The binder covers a largely helical surface of a carboxymuconolactone decarboxylase family protein, where methionines and aromatic side chains lie among lysines and acidic residues.

Target sequence: MHTQLNWMDAQPAAAKAMMALEGAVLKGAIEKPLAELVRMRVSQMNGCAFCMDMHSHDMIKAGENPQRIFVLSGWRDSPVFSGRERAALAWAEAMTSLASGHPDAAAHEALDAHFTDAEKVELTLLIVTINGWNRFGVGFGMVHPLRN

The starting design is a 69-residue minibinder that meets this surface with its second and third helices.

Starting sequence: DEEERERIEKAIERAREVVEEFAKDNDPDEVVEELADMILDLFREFPGNTGYIFFEFFDILREVLYPRR

Computed backbone of the complex, before any changes:
Amino acid sequence: MHTQLNWMDAQPAAAKAMMALEGAVLKGAIEKPLAELVRMRVSQMNGCAFCMDMHSHDMIKAGENPQRIFVLSGWRDSPVFSGRERAALAWAEAMTSLASGHPDAAAHEALDAHFTDAEKVELTLLIVTINGWNRFGVGFGMVHPLRN
Amino acid sequence: DEEERERIEKAIERAREVVEEFAKDNDPDEVVEELADMILDLFREFPGNTGYIFFEFFDILREVLYPRR
């Protein structure tokens, strides 16, 4: 019982803007399994339980290997992520934690090796958008459903 | 309660049907705006269920508008 503000009702224009960003992300070429890994990892970093519940549920429903979800926050030490996935995760972490530092040369080189210029921008929009959802979810106390 | 859950589920299914029909003849961007309006109306009707309704919003969006991603 910690719903503090129904932000979508309080200012519908904000909800519509976020939904439009989401629509733009879905039009892009970034494959759905990779996008969900990025959404889940960013949500973990931002501590958005609502978003973590939603994206982990969606990943399982889509056939994702649960092991990959369980070890995602430790992806650097895990062999279950491809080079393309590792490049995206590194970029997502750097772009989420900008106050702690900016992306380094290795992050840029990994992106160059695995993504076209259009895909780099699409990936960045995905990261911006999930960070936005996380901020509303955390800031205004969105609560995930109970699963049982 | 169980009766309210059933009403919510029926309202969500009706929203999905309307969006599916609307999507046949409209731009994806227009469908996103229509879905957003419908979900906001559901939040007002069922204020204690925002998380559940929001969850279903993304299912509708992904399955109806971009099924091949």

Every structure and binding outcome here is a computer prediction, not a measurement.

## Round 1: F54Y+Y66H

Binder Phe54, in helix 3, rests against target Met8, Phe50, Met54 and Trp133, while Tyr66, in the binder's closing loop, lies on target Leu26 and Lys27. Against the starting design, F54Y+Y66H is predicted to be roughly equivalent.

The variant cannot be placed reliably on the target, so the tie says little about whether either site welcomes a more polar ring. The start remains the current lead.

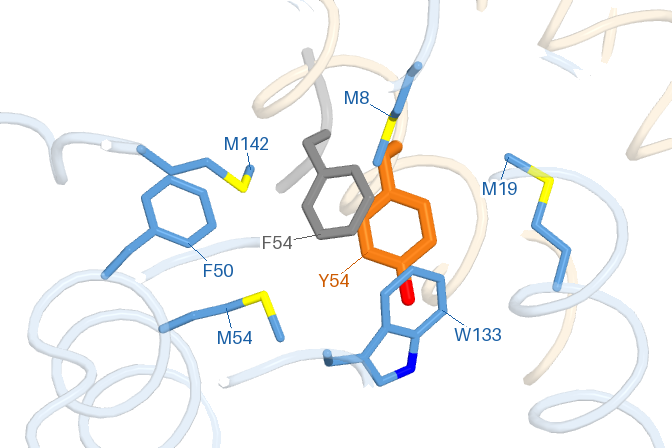
F54Y near target Met8, Phe50, Met54 and Trp133, with the old side chain gray, the new one orange and target residues blue. The close-ups each come from a single predicted structure, whose polar contacts are dashed; the description keeps to bonds found in a majority of the models.

## Round 2: F43I+G51F

Binder Phe43, in helix 2, touches target Met8, and Gly51, in helix 3, only grazes target Phe50 and Val143. If F43I+G51F is made, the binder is expected to bind better.

Ile43 keeps the Met8 contact, and the new Phe51 ring meets target Phe50 and Met142. Along helix 2, Glu33 gains a salt bridge to target Lys16 as Arg44 loses one to target Asp9. Covering the nonpolar surface that glycine leaves open is a plausible benefit, though neither edit is tested alone. Both carry forward.

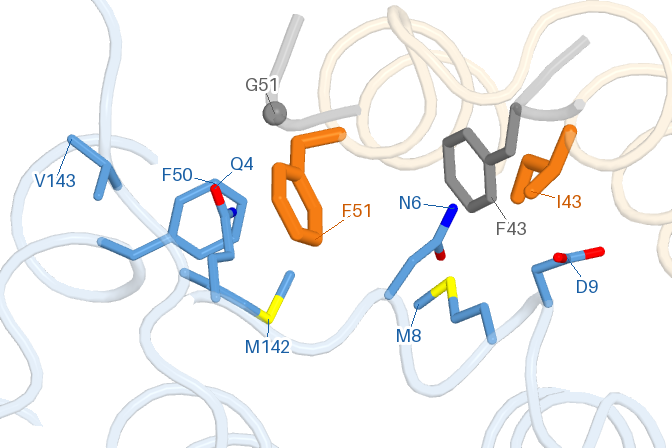
G51F and F43I among target Met8, Phe50, Met142 and Val143.

## Round 3: I43A+Y66F

In the current lead, Ile43 sits on target Met8 and Tyr66 just brushes target Lys32. Following I43A+Y66F, the binder is predicted to bind more weakly.

Phe66 reaches target Leu26, but Ala43 has no lasting contact, and binder Glu33 and Thr50 lose polar links to target Lys16 and Asn6. Alanine may be too short to cover Met8, although the loop edit could also contribute. Neither is kept.

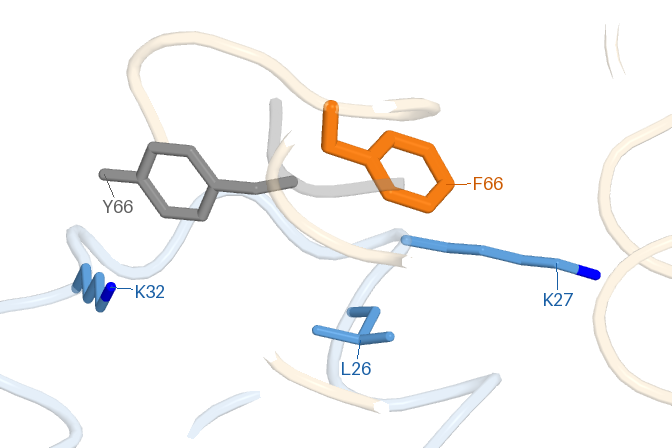
Y66F beside target Leu26, Lys27 and Lys32.

## Round 4: F51Y+Y66M

Binder Phe51 lies against target Phe50 and Met142, with Tyr66 at the fringe of target Lys32. Compared with the current lead, F51Y+Y66M is computed to bind about equally.

Tyr51 trades Met142 for target Met54, His144 and Pro145 and hydrogen-bonds to target Asp53 and Arg147. Met66 touches target Leu26. The new bonds may only repay the cost of taking polar groups out of water. The current lead stands.

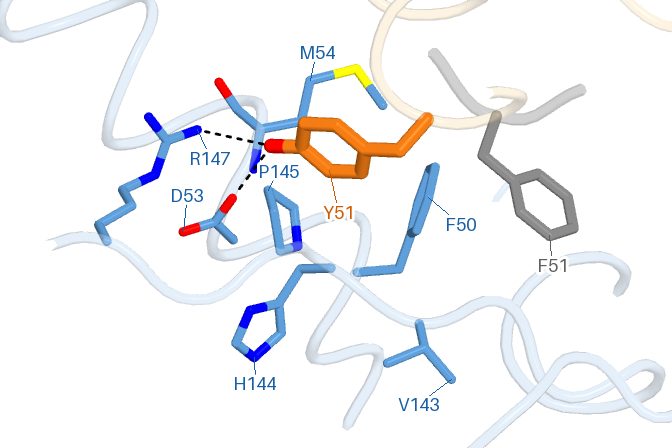
F51Y with target Phe50, Asp53, Met54, His144, Pro145 and Arg147.

## Round 5: L40W+F55Y

Leu40, in binder helix 2, contacts target Pro12 and Lys16, and Phe55, in helix 3, contacts target Phe50, Met54 and Pro145. If L40W+F55Y is made, predicted binding is far worse.

No dependable bound arrangement emerges. Tryptophan may be too bulky where the two proteins' helices meet, but there are no contacts to confirm this. Both edits are dropped.

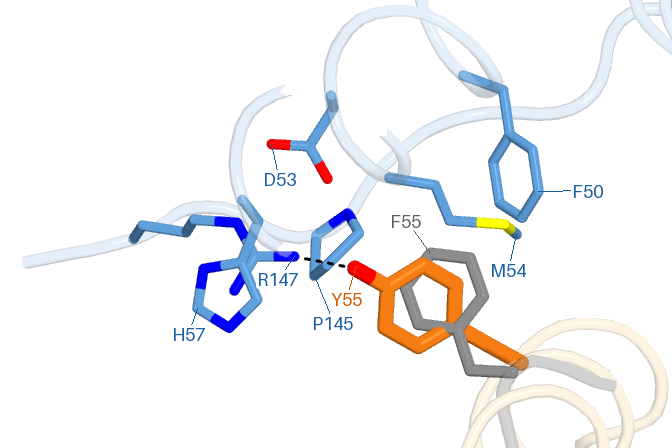
F55Y near target Phe50, Asp53, Met54 and Pro145.

## Round 6: I43F+F51M

Binder Ile43, on target Met8, reverts to phenylalanine, while Phe51, on target Phe50 and Met142, becomes a flexible methionine. Following I43F+F51M, the binder is modelled as binding much more weakly.

Its position on the target is uncertain. Since Phe43 is accommodated in the starting design, suspicion falls tentatively on the loss of the ring at 51. The current lead is unchanged.

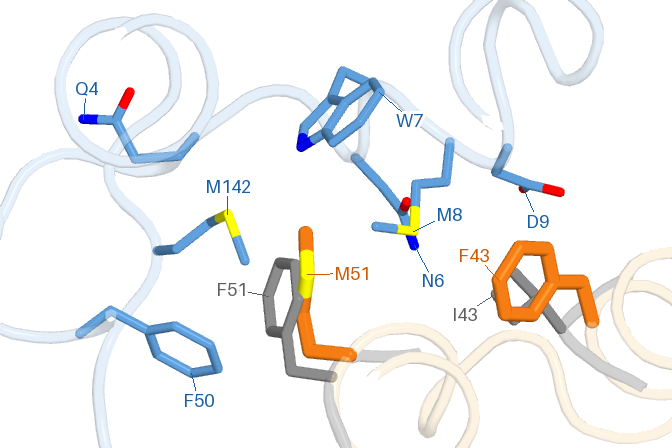
F51M and I43F among target Asn6, Met8, Phe50 and Met142.

## Round 7: V32H+Y66E

Val32, in binder helix 2, sits over target Gly23, and binder Tyr66 skims target Lys32. Set against the current lead, V32H+Y66E is far weaker in predicted binding.

The complex is too uncertain to read contacts from. A glycine lets helices approach closely, so histidine may not fit opposite it, and glutamate may suit the loop's surroundings poorly. Neither edit is retained.

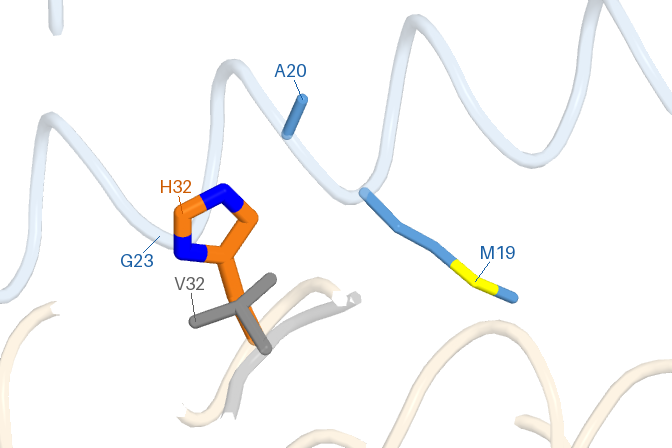
V32H opposite target Met19, Ala20 and Gly23.

## Round 8: I39M+R62H

Ile39, in binder helix 2, hardly reaches target Met19. Arg62, in helix 3, leans on target Lys32 and forms salt bridges with target Glu36 and Asp58. If I39M+R62H is made, the binder is predicted to bind better.

Met39 now packs against Met19, while His62 hydrogen-bonds to target Glu22 and lies on target Leu26. Binder Phe58 also picks up target His55. Closer packing may outweigh the lost salt bridges, which are often worth little when exposed to water, but the credit cannot be divided. The pair joins the current lead.

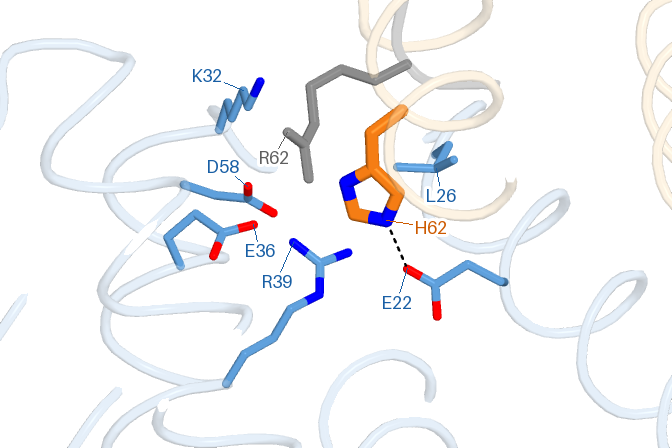
R62H with target Glu22, Leu26, Lys32, Glu36 and Asp58.

## Round 9: R44L+F55Y

Arg44, in binder helix 2, has only a glancing contact with target Asp9, and binder Phe55 now rests on target Met54 and His57. Following R44L+F55Y, the binder is expected to bind about as strongly as before.

Leu44 stays marginal. Tyr55 packs against target Phe50, Met54 and Pro145 and hydrogen-bonds to target Asp53 and Arg147, the same partners that bring no net gain in round 4. Its tolerance here points to L40W as the likelier problem in round 5. Neither edit is adopted.

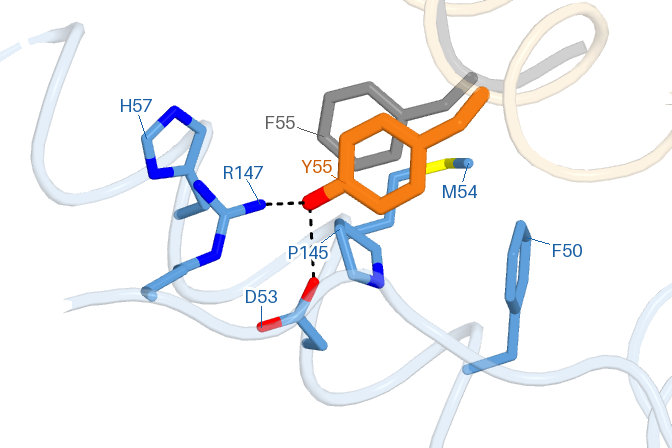
F55Y beside target Asp53, Met54, His57 and Arg147.

## Round 10: F51V+F54K

Binder Phe51 and Phe54 share target Phe50 and Met142, and Phe54 also touches target Met8, Met54 and Trp133. Relative to the current lead, F51V+F54K is predicted to be far weaker.

Val51 keeps only Phe50, and Lys54 loses both Met54 and Met142. Placing a charge in this nonpolar cluster is probably costly, and shrinking its neighbour may add to the loss. Both edits are discarded.

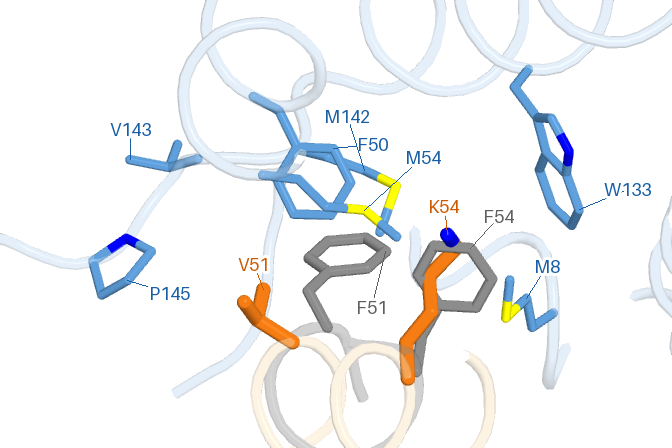
F54K and F51V among target Met8, Phe50, Met54, Trp133 and Met142.

## Round 11: F55Y+Y66W

Binder Phe55 contacts target Met54 and His57. Tyr66 now lies on target Leu26 and Lys32 and hydrogen-bonds to target Arg39. With F55Y+Y66W made, the binder is computed to bind about equally well.

Tyr55 again bonds to target Asp53 and Arg147. Trp66 spreads over target Leu26, Lys32, Ala35 and Arg39 but lacks the hydrogen bond, so the exchange may simply be even. The current lead stays.

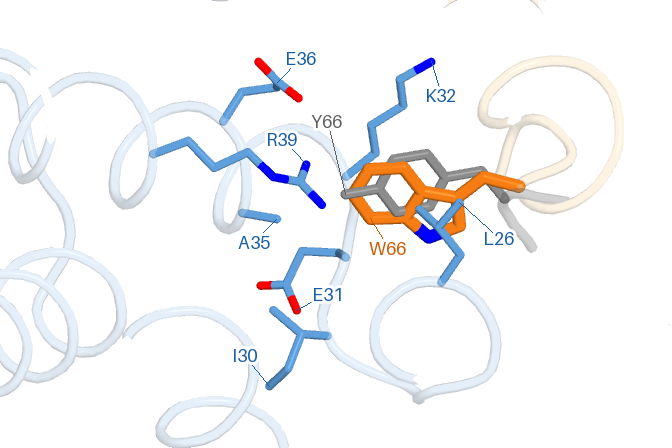
Y66W near target Leu26, Lys32, Ala35 and Arg39.

## Round 12: I43Y+F51M

Binder Ile43 covers target Met8, and Phe51 covers target Phe50 and Met142. Following I43Y+F51M, predicted binding is much weaker.

Both replacements keep those partners, so their own contacts do not explain the drop. Nearby, binder Pro47 loses a backbone hydrogen bond to target Asn6, and binder Phe54 loses Met142. Both variants carrying F51M fare very poorly, suggesting that a flat, rigid ring matters, but both also put an aromatic residue at 43. The pair is set aside.

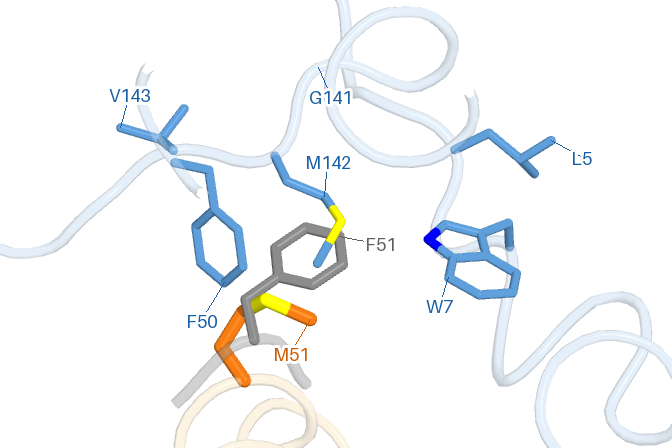
F51M with target Trp7, Phe50, Met142 and Val143.

## Round 13: F58M+D59S

In binder helix 3, Phe58 nestles among target Glu22, Met54, His55 and Trp133. Binder Asp59 pairs with target Lys61 but lies close to the like-charged target Asp58. Against the current lead, F58M+D59S is modelled as a weaker binder.

Met58 gains target Met19 and loses His55, while Ser59 finds no steady partner. Any relief from charge repulsion seems too small to offset losing the ring, the salt bridge or both. Neither edit is kept.

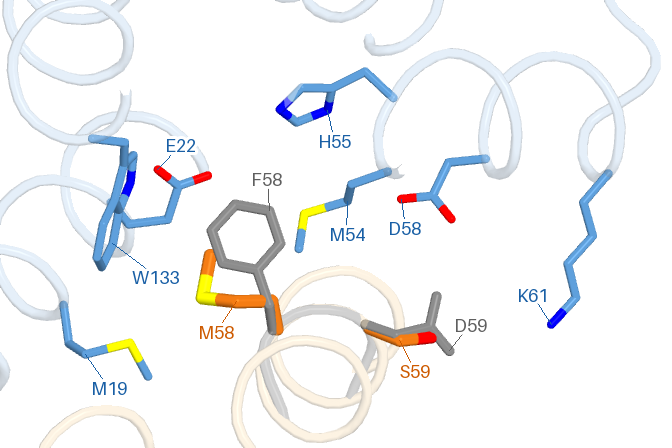
F58M and D59S near target Glu22, Met54, His55, Asp58, Lys61 and Trp133.

## Round 14: A36I+L40Q

In binder helix 2, Ala36 touches target Met19, and Leu40 touches target Pro12 and Lys16. If A36I+L40Q is made, the binder is expected to bind far worse.

Ile36 reaches target Lys16, Met19 and Ala20, but Gln40 keeps only Lys16. Binder Asp37 loses its salt bridge to that lysine, and Ile43 leaves target Met8. The branched isoleucine may nudge the helix out of place, and polar glutamine may replace leucine poorly. The current lead holds.

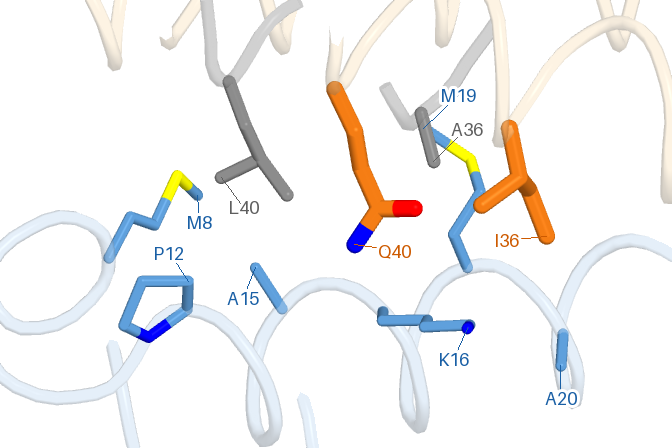
A36I and L40Q opposite target Pro12, Lys16, Met19 and Ala20.

## Round 15: T50P+F55A

Thr50, early in binder helix 3, hydrogen-bonds to target Asn6 and touches target Met8. Binder Phe55 lies on target Met54 and His57. Following T50P+F55A, the binder is predicted to bind more strongly.

Pro50 rests on Asn6, and Ala55 scarcely meets the target. Binder Leu40 and Phe51 both gain Met8, and Arg44 regains its salt bridge to target Asp9, although Pro47 loses its bond to Asn6. Proline may steady the start of the helix, or the smaller alanine may let neighbours settle; the effects are not separated. Both edits carry forward.

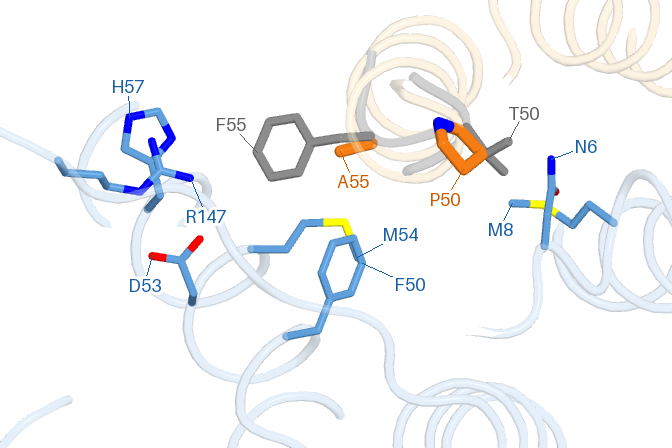
F55A and T50P among target Asn6, Met8, Phe50, Met54 and His57.

## Round 16: D25T+F58N

Asp25, in binder helix 1, has no consistent target contact, whereas binder Phe58 meets target Glu22, Met54, His55 and Trp133. Compared with the current lead, D25T+F58N is predicted to be weaker.

Thr25 also stays off the target. Asn58 only brushes Glu22 and Met54, and binder Phe51 slips off target Met8. Loss of the ring at 58 is the likelier cause, consistent with round 13. Both edits are dropped.

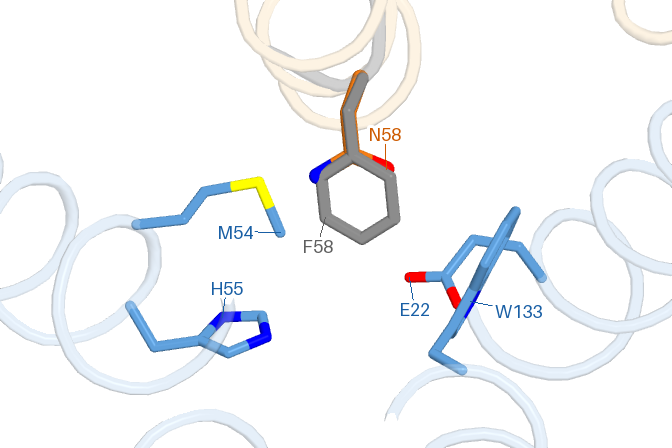
F58N beside target Glu22, Met54, His55 and Trp133.

## What this target wants

The best design is the one from round 15, carrying I39M+F43I+T50P+G51F+F55A+R62H. It is predicted to bind far better than the start, and its interface is modelled with confidence.

Final sequence: DEEERERIEKAIERAREVVEEFAKDNDPDEVVEELADMMLDLIREFPGNPFYIFAEFFDILHEVLYPRR

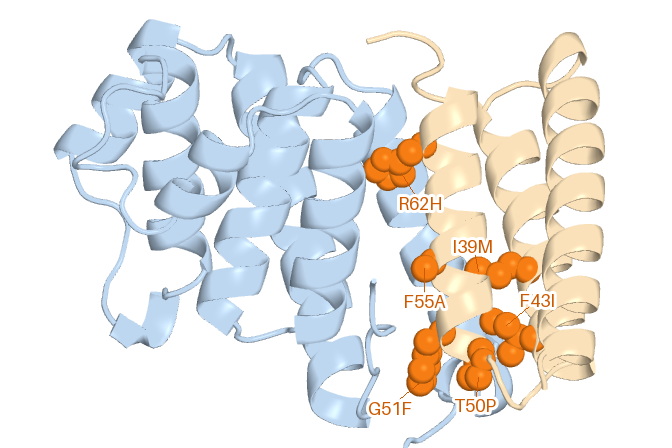
The whole final complex, with the target pale blue, the binder pale orange and side chains that differ from the start as orange spheres.

The predictions favor phenylalanines at binder positions 51, 54 and 58, lined up on helix 3 over target Met8, Phe50, Met54, Trp133 and Met142. Every variant that swaps one of these for a nonaromatic residue does worse, though always alongside a second edit. Around them, the favored design pairs proline at 50 with alanine at 55, and sets histidine at 62 against target Glu22 and Leu26.

On binder helix 2, they favor small Val32 and Ala36 against target Met19, and medium aliphatic Leu40 and Ile43 against target Met8. Met39 arrives in a favorable pair, but its Met19 contact does not persist in the final complex. At the rim, binder Asp29, Glu33, Asp37 and Asp59 pair with target lysines, and Arg44 with target Asp9.

The predictions argue against a charge within the aromatic cluster, bulkier or polar residues at binder positions 32, 36 and 40, and alanine at 43. They show no net reward for adding hydrogen bonds to target Asp53 and Arg147, or for any replacement tried at binder position 66.